The target is a ribosomal-protein-alanine N-acetyltransferase from Bacillaceae, a member of an enzyme family that acetylates the N-termini of ribosomal proteins. The starting binder is an 80-residue miniprotein. All structures and binding effects described here are computational predictions, with no experimental measurements behind them.

Target sequence: MEVRIHRLQESDAESLFHFEVANRSFFNKMVPDRGEDYYKFETFNDKLVQLITEQSLGLSTFYLVRDENGTIIGRINLVDFNHSNQSVELGYRISENQSGKGMATLGVKRVLDEVYHQNKIKHISARTTKDNLASQKVLENNGFTYISTDPDEVLLNGVKVNLIHYRWSK

Starting binder sequence: QEELFERLLEELERVAGNYIAFLRLFRRLRRMAEGNPEKERIFYEALVEAIEKNPSLRFIERYQFVYNDKGRPRIVRFPL

Predicted structure:
Amino acid sequence: MEVRIHRLQESDAESLFHFEVANRSFFNKMVPDRGEDYYKFETFNDKLVQLITEQSLGLSTFYLVRDENGTIIGRINLVDFNHSNQSVELGYRISENQSGKGMATLGVKRVLDEVYHQNKIKHISARTTKDNLASQKVLENNGFTYISTDPDEVLLNGVKVNLIHYRWSK
Amino acid sequence: QEELFERLLEELERVAGNYIAFLRLFRRLRRMAEGNPEKERIFYEALVEAIEKNPSLRFIERYQFVYNDKGRPRIVRFPL
């Protein structure tokens, strides 16, 4: 069971769009839908170019997770680098057909190995919901520790949920 | 507070046509408001209105809009 990580490039646009379209319904079970316009390629590509620009400025790093055949199976993002405390925030998503197979845990491990060796980032924050046990396990298996539960509930797909904050520190 | 809202909305709208400028302003304002629930609410209300007026900023891939149990908008990043 092997995964590779690579930084997002403009040439990834079509394959990443297909990944997002194919998994839209699955992701919408866990996070808000990105809307119909996002799933029009021209709009998607414009957003992707914005991400590439953000990455080139050192504000964020966007990883693709690929299997041994080169197929995109996920995304892992380190966003909003704060140079004053050397922190970022982590988000990820894994395709439905790769879920429950440890691929998210392994992909995050690959990203954390790179972060450790580059020695620029000291802290990584991640948020999930109280009900998303799979995401909590991915974070915990990668050495993130529970920090807090936000007492303010938010509506996610019509359901009130509490956000849980996890942190990884070098 | 109404004066702060109008000022924040005007600043956000001024840069809404430039994604990087908007993102930099958003990050600065969010950090300035952290730890002050009143300022956070005003900031998120202004942000929602700015995005309603310029929908191309809606669904910024790294941020999701949700509402808390008090009916106020918030921005979150999910690990998905």
């Amino acid at each position: 069971m092997e995964v590779r990580i690579h930084r997002l490039q403009e040439s990834d646009a079509e394959s990443l769009f297909h990944f997002e379209v194919a998994n839209r319904s699955f992701f919408n079970k866990m996070v808000p839908d990105r809307g119909e316009d996002y799933y029009k390629f021209e709009t998607f590509n414009d957003k992707l170019v914005q991400l590439i620009t953000e990455q080139s400025l050192g504000l964020s790093t966007f990883y693709l997770v690929r299997d041994e055949n080169g197929t995109i199976i996920g995304r892992i993002n380190l966003v909003d680098f704060n140079h004053s405390n050397q922190s970022v925030e982590l988000g990820y998503r894994i395709s439905e057909n790769q879920s429950g197979k440890g691929m998210a845990t392994l992909g995050v491990k690959r990203v954390l190995d790179e972060v450790y060796h580059q020695n620029k980032i000291k802290h990584i924050s991640a948020r999930t919901t109280k009900d998303n046990l799979a995401s909590q396990k991915v974070l915990e298996n990668n050495g993130f520790t529970y920090i807090s539960t936000d007492p303010d509930e938010v509506l996610l797909n019509g359901v009130k949920v509490n956000l849980i904050h996890y942190r990884w520190s070098k | 507070q109404e004066e702060l809202f109008e000022r924040l909305l005007e600043e956000l709208e001024r840069v809404a046509g430039n994604y990087i400028a908007f993102l930099r302003l958003f990050r600065r304002l969010r950090r300035m408001a952290e730890g002050n629930p009143e300022k956070e609410r005003i900031f998120y209300e202004a942000l929602v209105e700015a995005i309603e007026k310029n929908p191309s900023l809606r669904f910024i891939e790294r941020y999701q809009f949700v509402y808390n149990d008090k009916g106020r908008p918030r921005i979150v990043r999910f690990p998905l």

The site spans helices, strands and loops of the target. Binder helices 2 and 4 meet a largely polar surface that includes target R34, K47, Q50, E54 and D80. The two binder strands run past target residues 150–163, and the C-terminal tail lies among target M30, V31, Y92 and T128. Substitutions always refer to the binder. Each variant is compared with the working design, the best sequence up to that point.

## Variant 1: Y19M+R74E

Y19M+R74E is predicted to weaken binding severely. In the starting design, binder Y19 in helix 2 rests against target Q50 and hydrogen-bonds to E54, while binder R74 in strand 2 forms a salt bridge with target D150. Methionine lacks the tyrosine hydroxyl, and glutamate brings negative charge to an acidic patch. Either could be costly, but the variant cannot be placed reliably on the target, so its contacts are unknown.

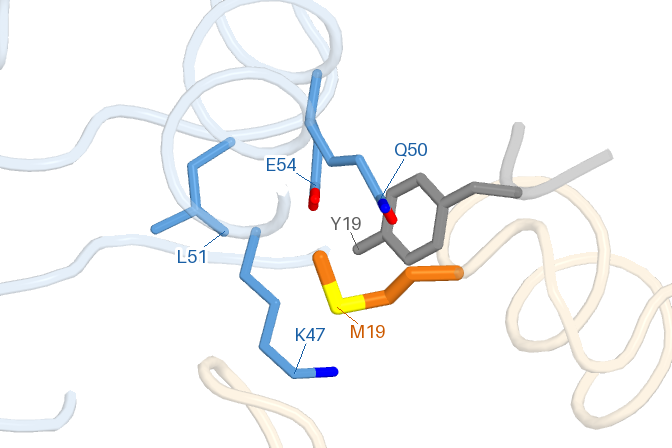
Binder Y19M near target K47, Q50, L51 and E54, with the old side chain in gray, the new one in orange and target residues in blue. Here and below, any dashes link polar atoms that lie close in one sampled model; some don't hold up in repeat predictions, and the text doesn't count them.

## Variant 2: R27P+L80A

Predicted affinity decreases with R27P+L80A. Binder R27 pairs with target D80 and hydrogen-bonds to the F81 backbone, whereas proline makes no consistent contact and may distort helix 2. The terminal binder L80 lies against target M30, V31 and R93 and shares a backbone hydrogen bond with Y92; alanine only grazes M30 and Y92. The two losses cannot be weighed separately.

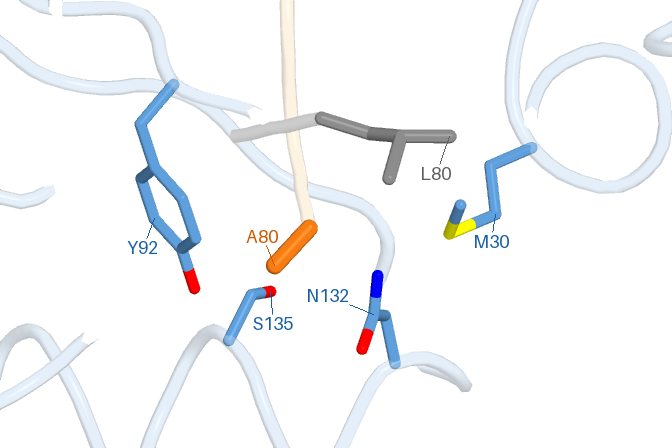
Binder L80A with target M30, Y92, N132 and S135, the old binder superimposed on the new pose.

## Variant 3: R74K

R74K is predicted to be neutral. Lysine retains the salt bridge from binder strand 2 to target D150, adds another to D152 and contacts V154. Either basic side chain appears to suit the acidic patch in this background, and the added contacts bring no evident advantage. The working design keeps arginine.

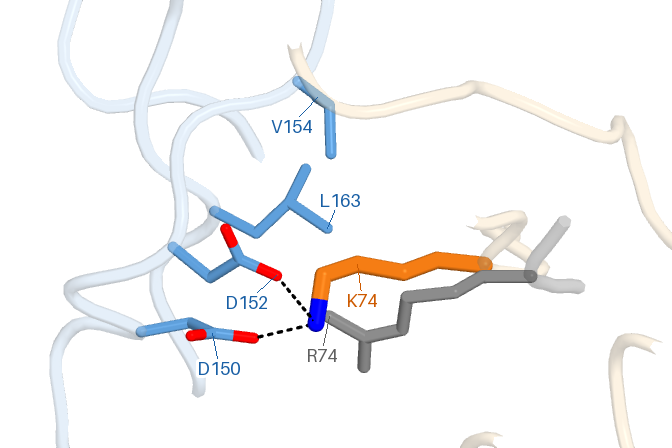
Binder R74K with target D150, D152, V154 and L163.

## Variant 4: R31M+R74E

R31M+R74E is expected to reduce affinity. In binder helix 2, methionine retains little of the contact that R31 makes with target N82. Binder E74 loses the salt bridge to target D150 and sits near the like-charged D152. Repulsion is a plausible cause, consistent with variant 1, although R74E is not isolated in either case.

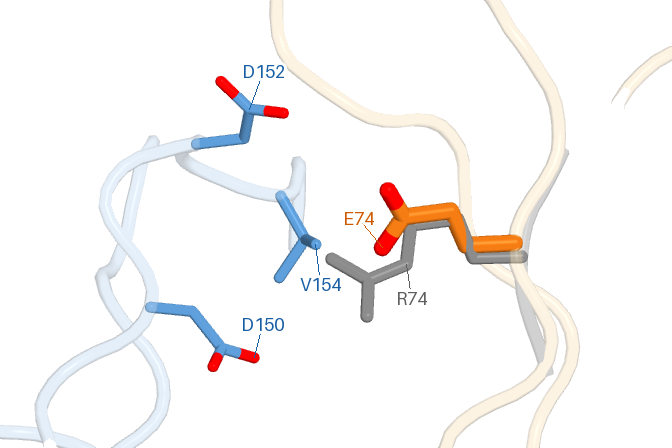
Binder R74E with target D150, D152 and V154.

## Variant 5: Y19R+F78Y

Y19R+F78Y is predicted to be strongly deleterious. Arginine replaces the binder tyrosine that engages target Q50 and E54. In the tail, binder F78 sits among target V31, L156 and L163, a nonpolar setting that may accommodate an added hydroxyl poorly. The model yields no dependable arrangement of the complex, so both explanations remain conjecture.

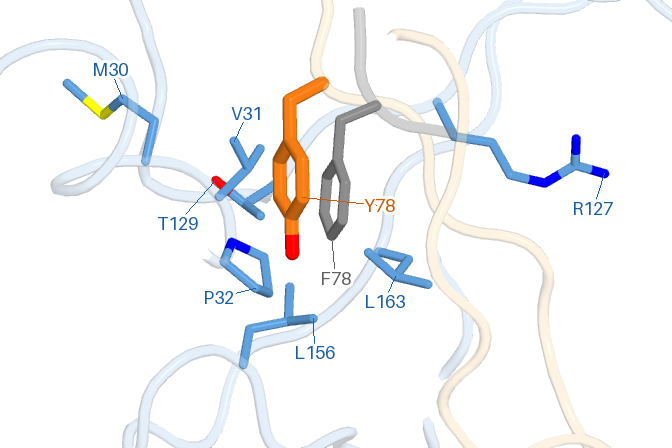
Binder F78Y with target M30, V31, P32, R127, T129, L156 and L163.

## Variant 6: F78L

F78L is predicted to strengthen binding. Leucine preserves the contacts with target V31 and L156, gives up L163 and reaches T128 and T129. Nearby, binder Q64 gains target V31 and binder P79 gains target S135. The smaller, branched side chain may let the tail settle more closely while keeping this position hydrophobic. F78L enters the working design.

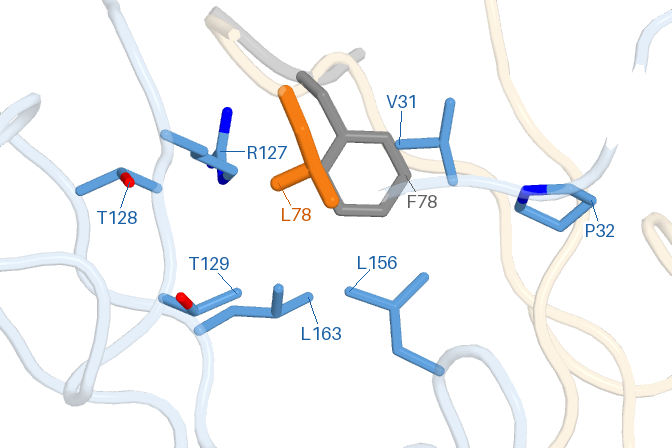
Binder F78L with target V31, P32, R127, T128, T129, L156 and L163.

## Variant 7: E61D+R62K

Predicted affinity increases with E61D+R62K, both in binder helix 4. Like the glutamate before it, binder D61 forms salt bridges with target R34 and R75 and hydrogen-bonds to Y38; its backbone now also bonds to R34. Binder K62 keeps the arginine's salt bridges to target E54 and D80 and adds packing against L51, E54, F62 and V79. Shorter side chains of the same charge may fit this surface more snugly, although their separate contributions are unresolved. Both are carried forward.

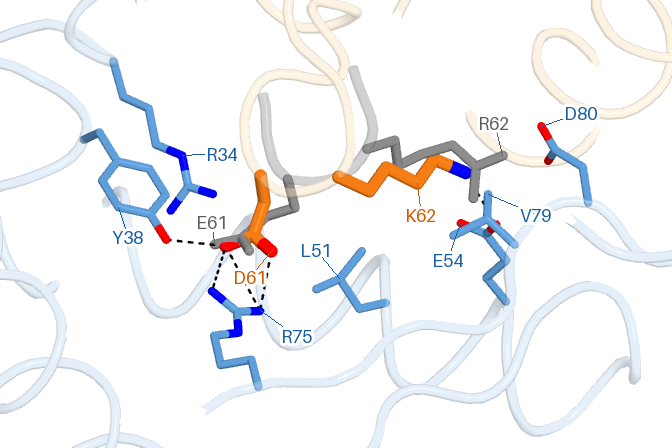
Binder E61D+R62K with target R34, Y38, L51, E54, R75, V79 and D80.

## Variant 8: K39L+R58A

K39L+R58A is expected to enhance affinity. Position 39, in binder helix 3, makes no persistent target contact as either lysine or leucine. In helix 4, binder R58 offers only a backbone hydrogen bond to target K47, whereas A58 nestles against K47, Q50 and L51 and bonds to Q50 through its backbone. Binder Y19 and I20 also gain packing against target E54.

Removing a bulky cation beside target K47 may allow a closer approach, but an indirect effect of K39L cannot be excluded. The working design takes both substitutions.

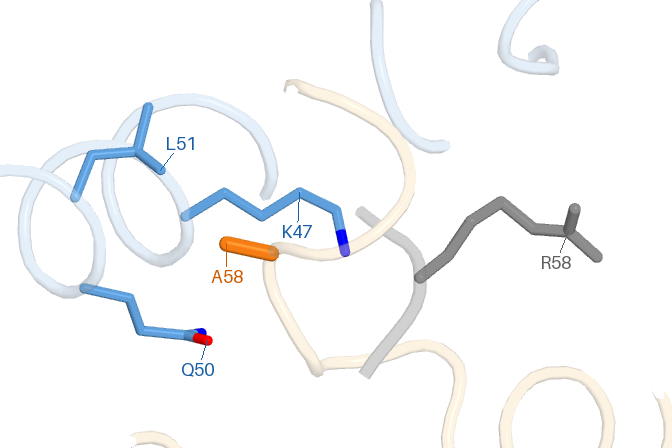
Binder R58A with target K47, Q50 and L51, the old binder superimposed on the new pose.

## Variant 9: Y67E

Y67E is predicted to diminish binding sharply. Position 67 in binder strand 1 forms a backbone hydrogen bond with target L155 both before and after, so local contacts do not explain the result. Farther away, binder Y19 and I20 lose their packing against target E54. The tyrosine may support the binder's own structure, since glutamate is less suited to strands and lacks a ring for internal packing.

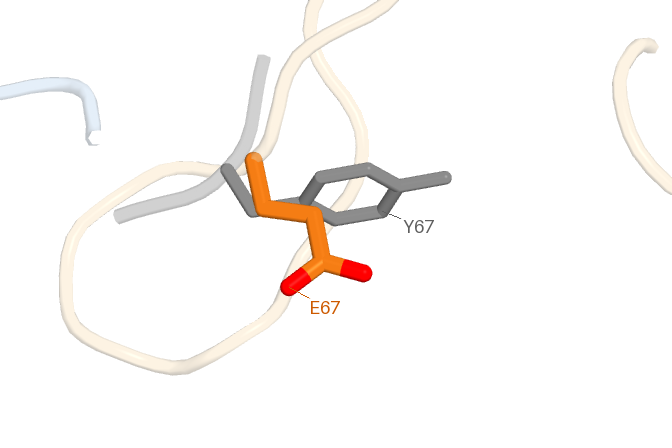
Binder Y67E, with no target residue near enough to be drawn.

## Variant 10: R77P+L80Q

R77P+L80Q leaves predicted affinity essentially unchanged. Binder R77 in strand 2 forms salt bridges with target D80 and E89, while proline simply lies against L90 and G91. Binder L80 now contacts target F27, M30, V31 and R93 and bonds to the Y92 and I94 backbones; glutamine touches only Y92.

New salt bridges from binder R27 and R31 to target D80 may offset these losses. The result also cautions against blaming variant 2 on the loss of leucine alone. Neither substitution is retained.

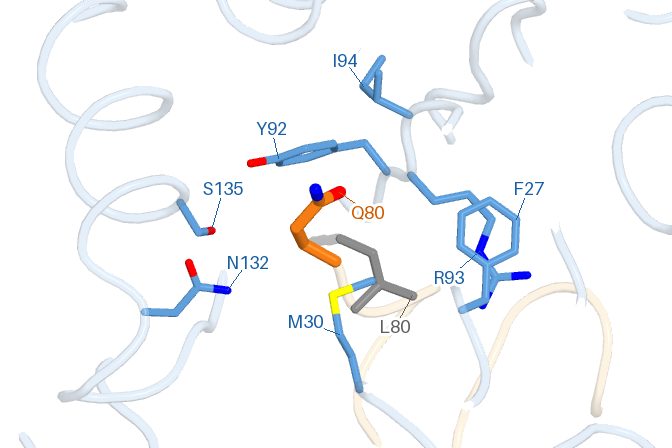
Binder L80Q with target F27, M30, Y92, R93, I94, N132 and S135.

## Variant 11: I60T

I60T, in binder helix 4, is predicted to be deleterious. Threonine keeps the isoleucine's packing and backbone hydrogen bond with target R34 and even adds contact with Y38. However, binder Y19 and I20 no longer pack against target E54, and binder L57 loses its backbone bond to target K47. A smaller, more polar residue may hold the helices less well in position.

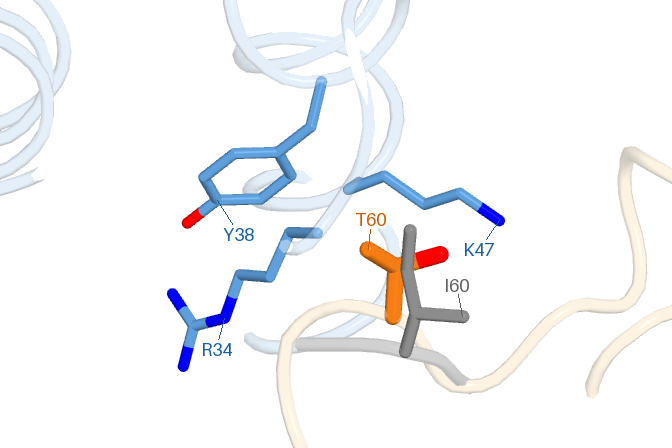
Binder I60T with target R34, Y38 and K47.

## Variant 12: R74K

In the current background, R74K is predicted to weaken binding. Binder R74 now lies against target V154 and L163 as well as pairing with D150. Lysine again bridges D150 and D152 and touches V154, but misses L163. That packing, which arginine lacked at variant 3, may explain why a previously neutral substitution now carries a cost.

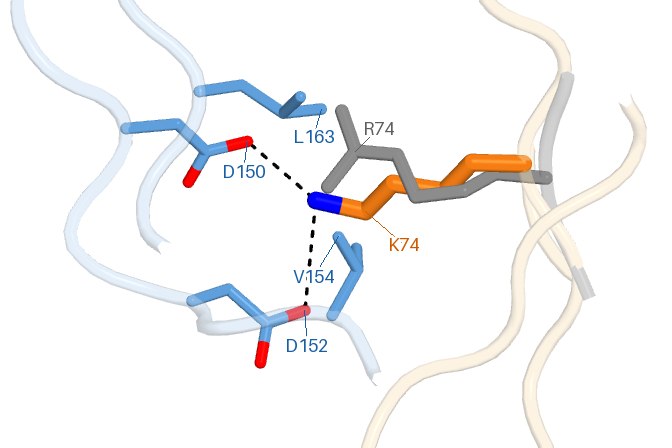
Binder R74K with target D150, D152, V154 and L163.

## Variant 13: P79A

P79A is predicted to have little effect on binding. In the binder tail, proline contacts target Y92, T128 and S135, and its backbone bonds to N132. Alanine keeps Y92, reaches L139 and makes backbone hydrogen bonds to R127, T128 and S135, while binder L78 loses target V31 and T129. The tail seems to exchange one set of contacts for a comparable one. Proline stays in the working design.

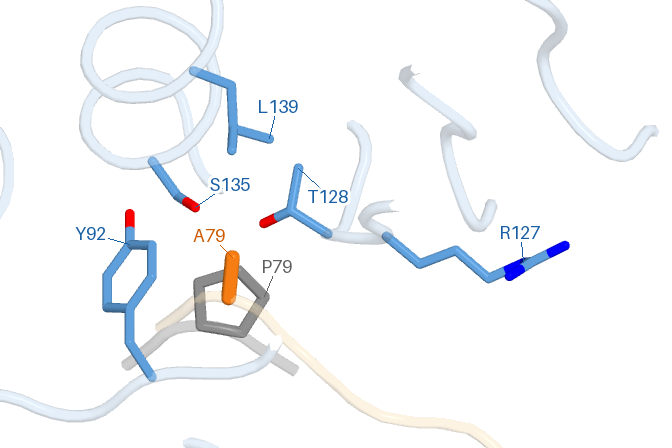
Binder P79A with target Y92, R127, T128, S135 and L139.

## Variant 14: Y67E+D69P

Predicted affinity decreases steeply with Y67E+D69P. Binder E67 again preserves the backbone bond to target L155. In the adjoining binder loop, proline trades the salt bridge between D69 and target K160 for packing against E153 and K160. Y67E alone gives a similarly large predicted loss, so it may account for this one, and D69P provides no rescue.

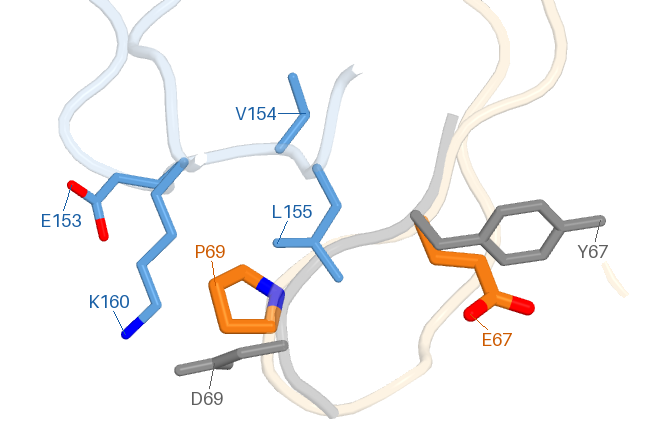
Binder Y67E+D69P with target E153, V154, L155 and K160.

## Variant 15: N68T

N68T is predicted to be neutral. Binder N68 in strand 1 only brushes target E153, V154 and L155, and threonine is similarly peripheral to D152, E153 and V154. Such light contact probably leaves little to distinguish two small polar residues. The substitution is not adopted.

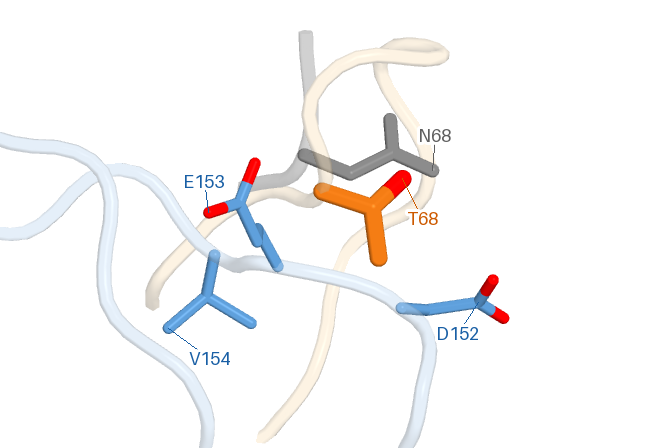
Binder N68T with target D152, E153 and V154.

## Final design and interface requirements

The best design is variant 8, which carries K39L+R58A+E61D+R62K+F78L. Its modelled interface is confident, and it is predicted to bind much more strongly than the starting design.

Final binder sequence: QEELFERLLEELERVAGNYIAFLRLFRRLRRMAEGNPELERIFYEALVEAIEKNPSLAFIDKYQFVYNDKGRPRIVRLPL

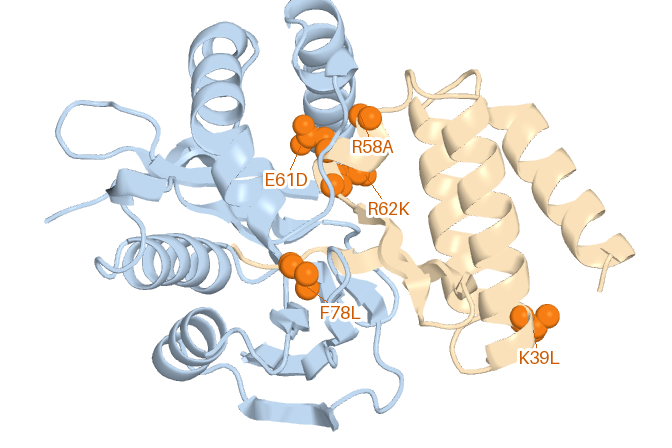
The final complex, with the target in pale blue, the binder in pale orange and side chains that differ from the start as orange spheres.

The predictions favor compact side chains along binder helix 4: alanine at 58 against target K47, Q50 and L51, aspartate at 61 near target Y38 and R75, and lysine at 62 facing target E54. These preferences come from paired substitutions. Single substitutions support leucine at binder 78, between target V31 and L156, and arginine at binder 74, where it combines a salt bridge to target D150 with nonpolar packing.

The predictions also favor retaining binder I60 and Y67, possibly for structural reasons, and, less conclusively, Y19 and R27, which engage target E54 and D80. Binder positions 68 and 79 tolerate the replacements tested, as do 77 and 80 when changed together. The clearest choices to avoid are glutamate at 67 and threonine at 60. Negative charge at 74, proline at 27 and tyrosine at 78 are also suspect, although each is tested only alongside another substitution.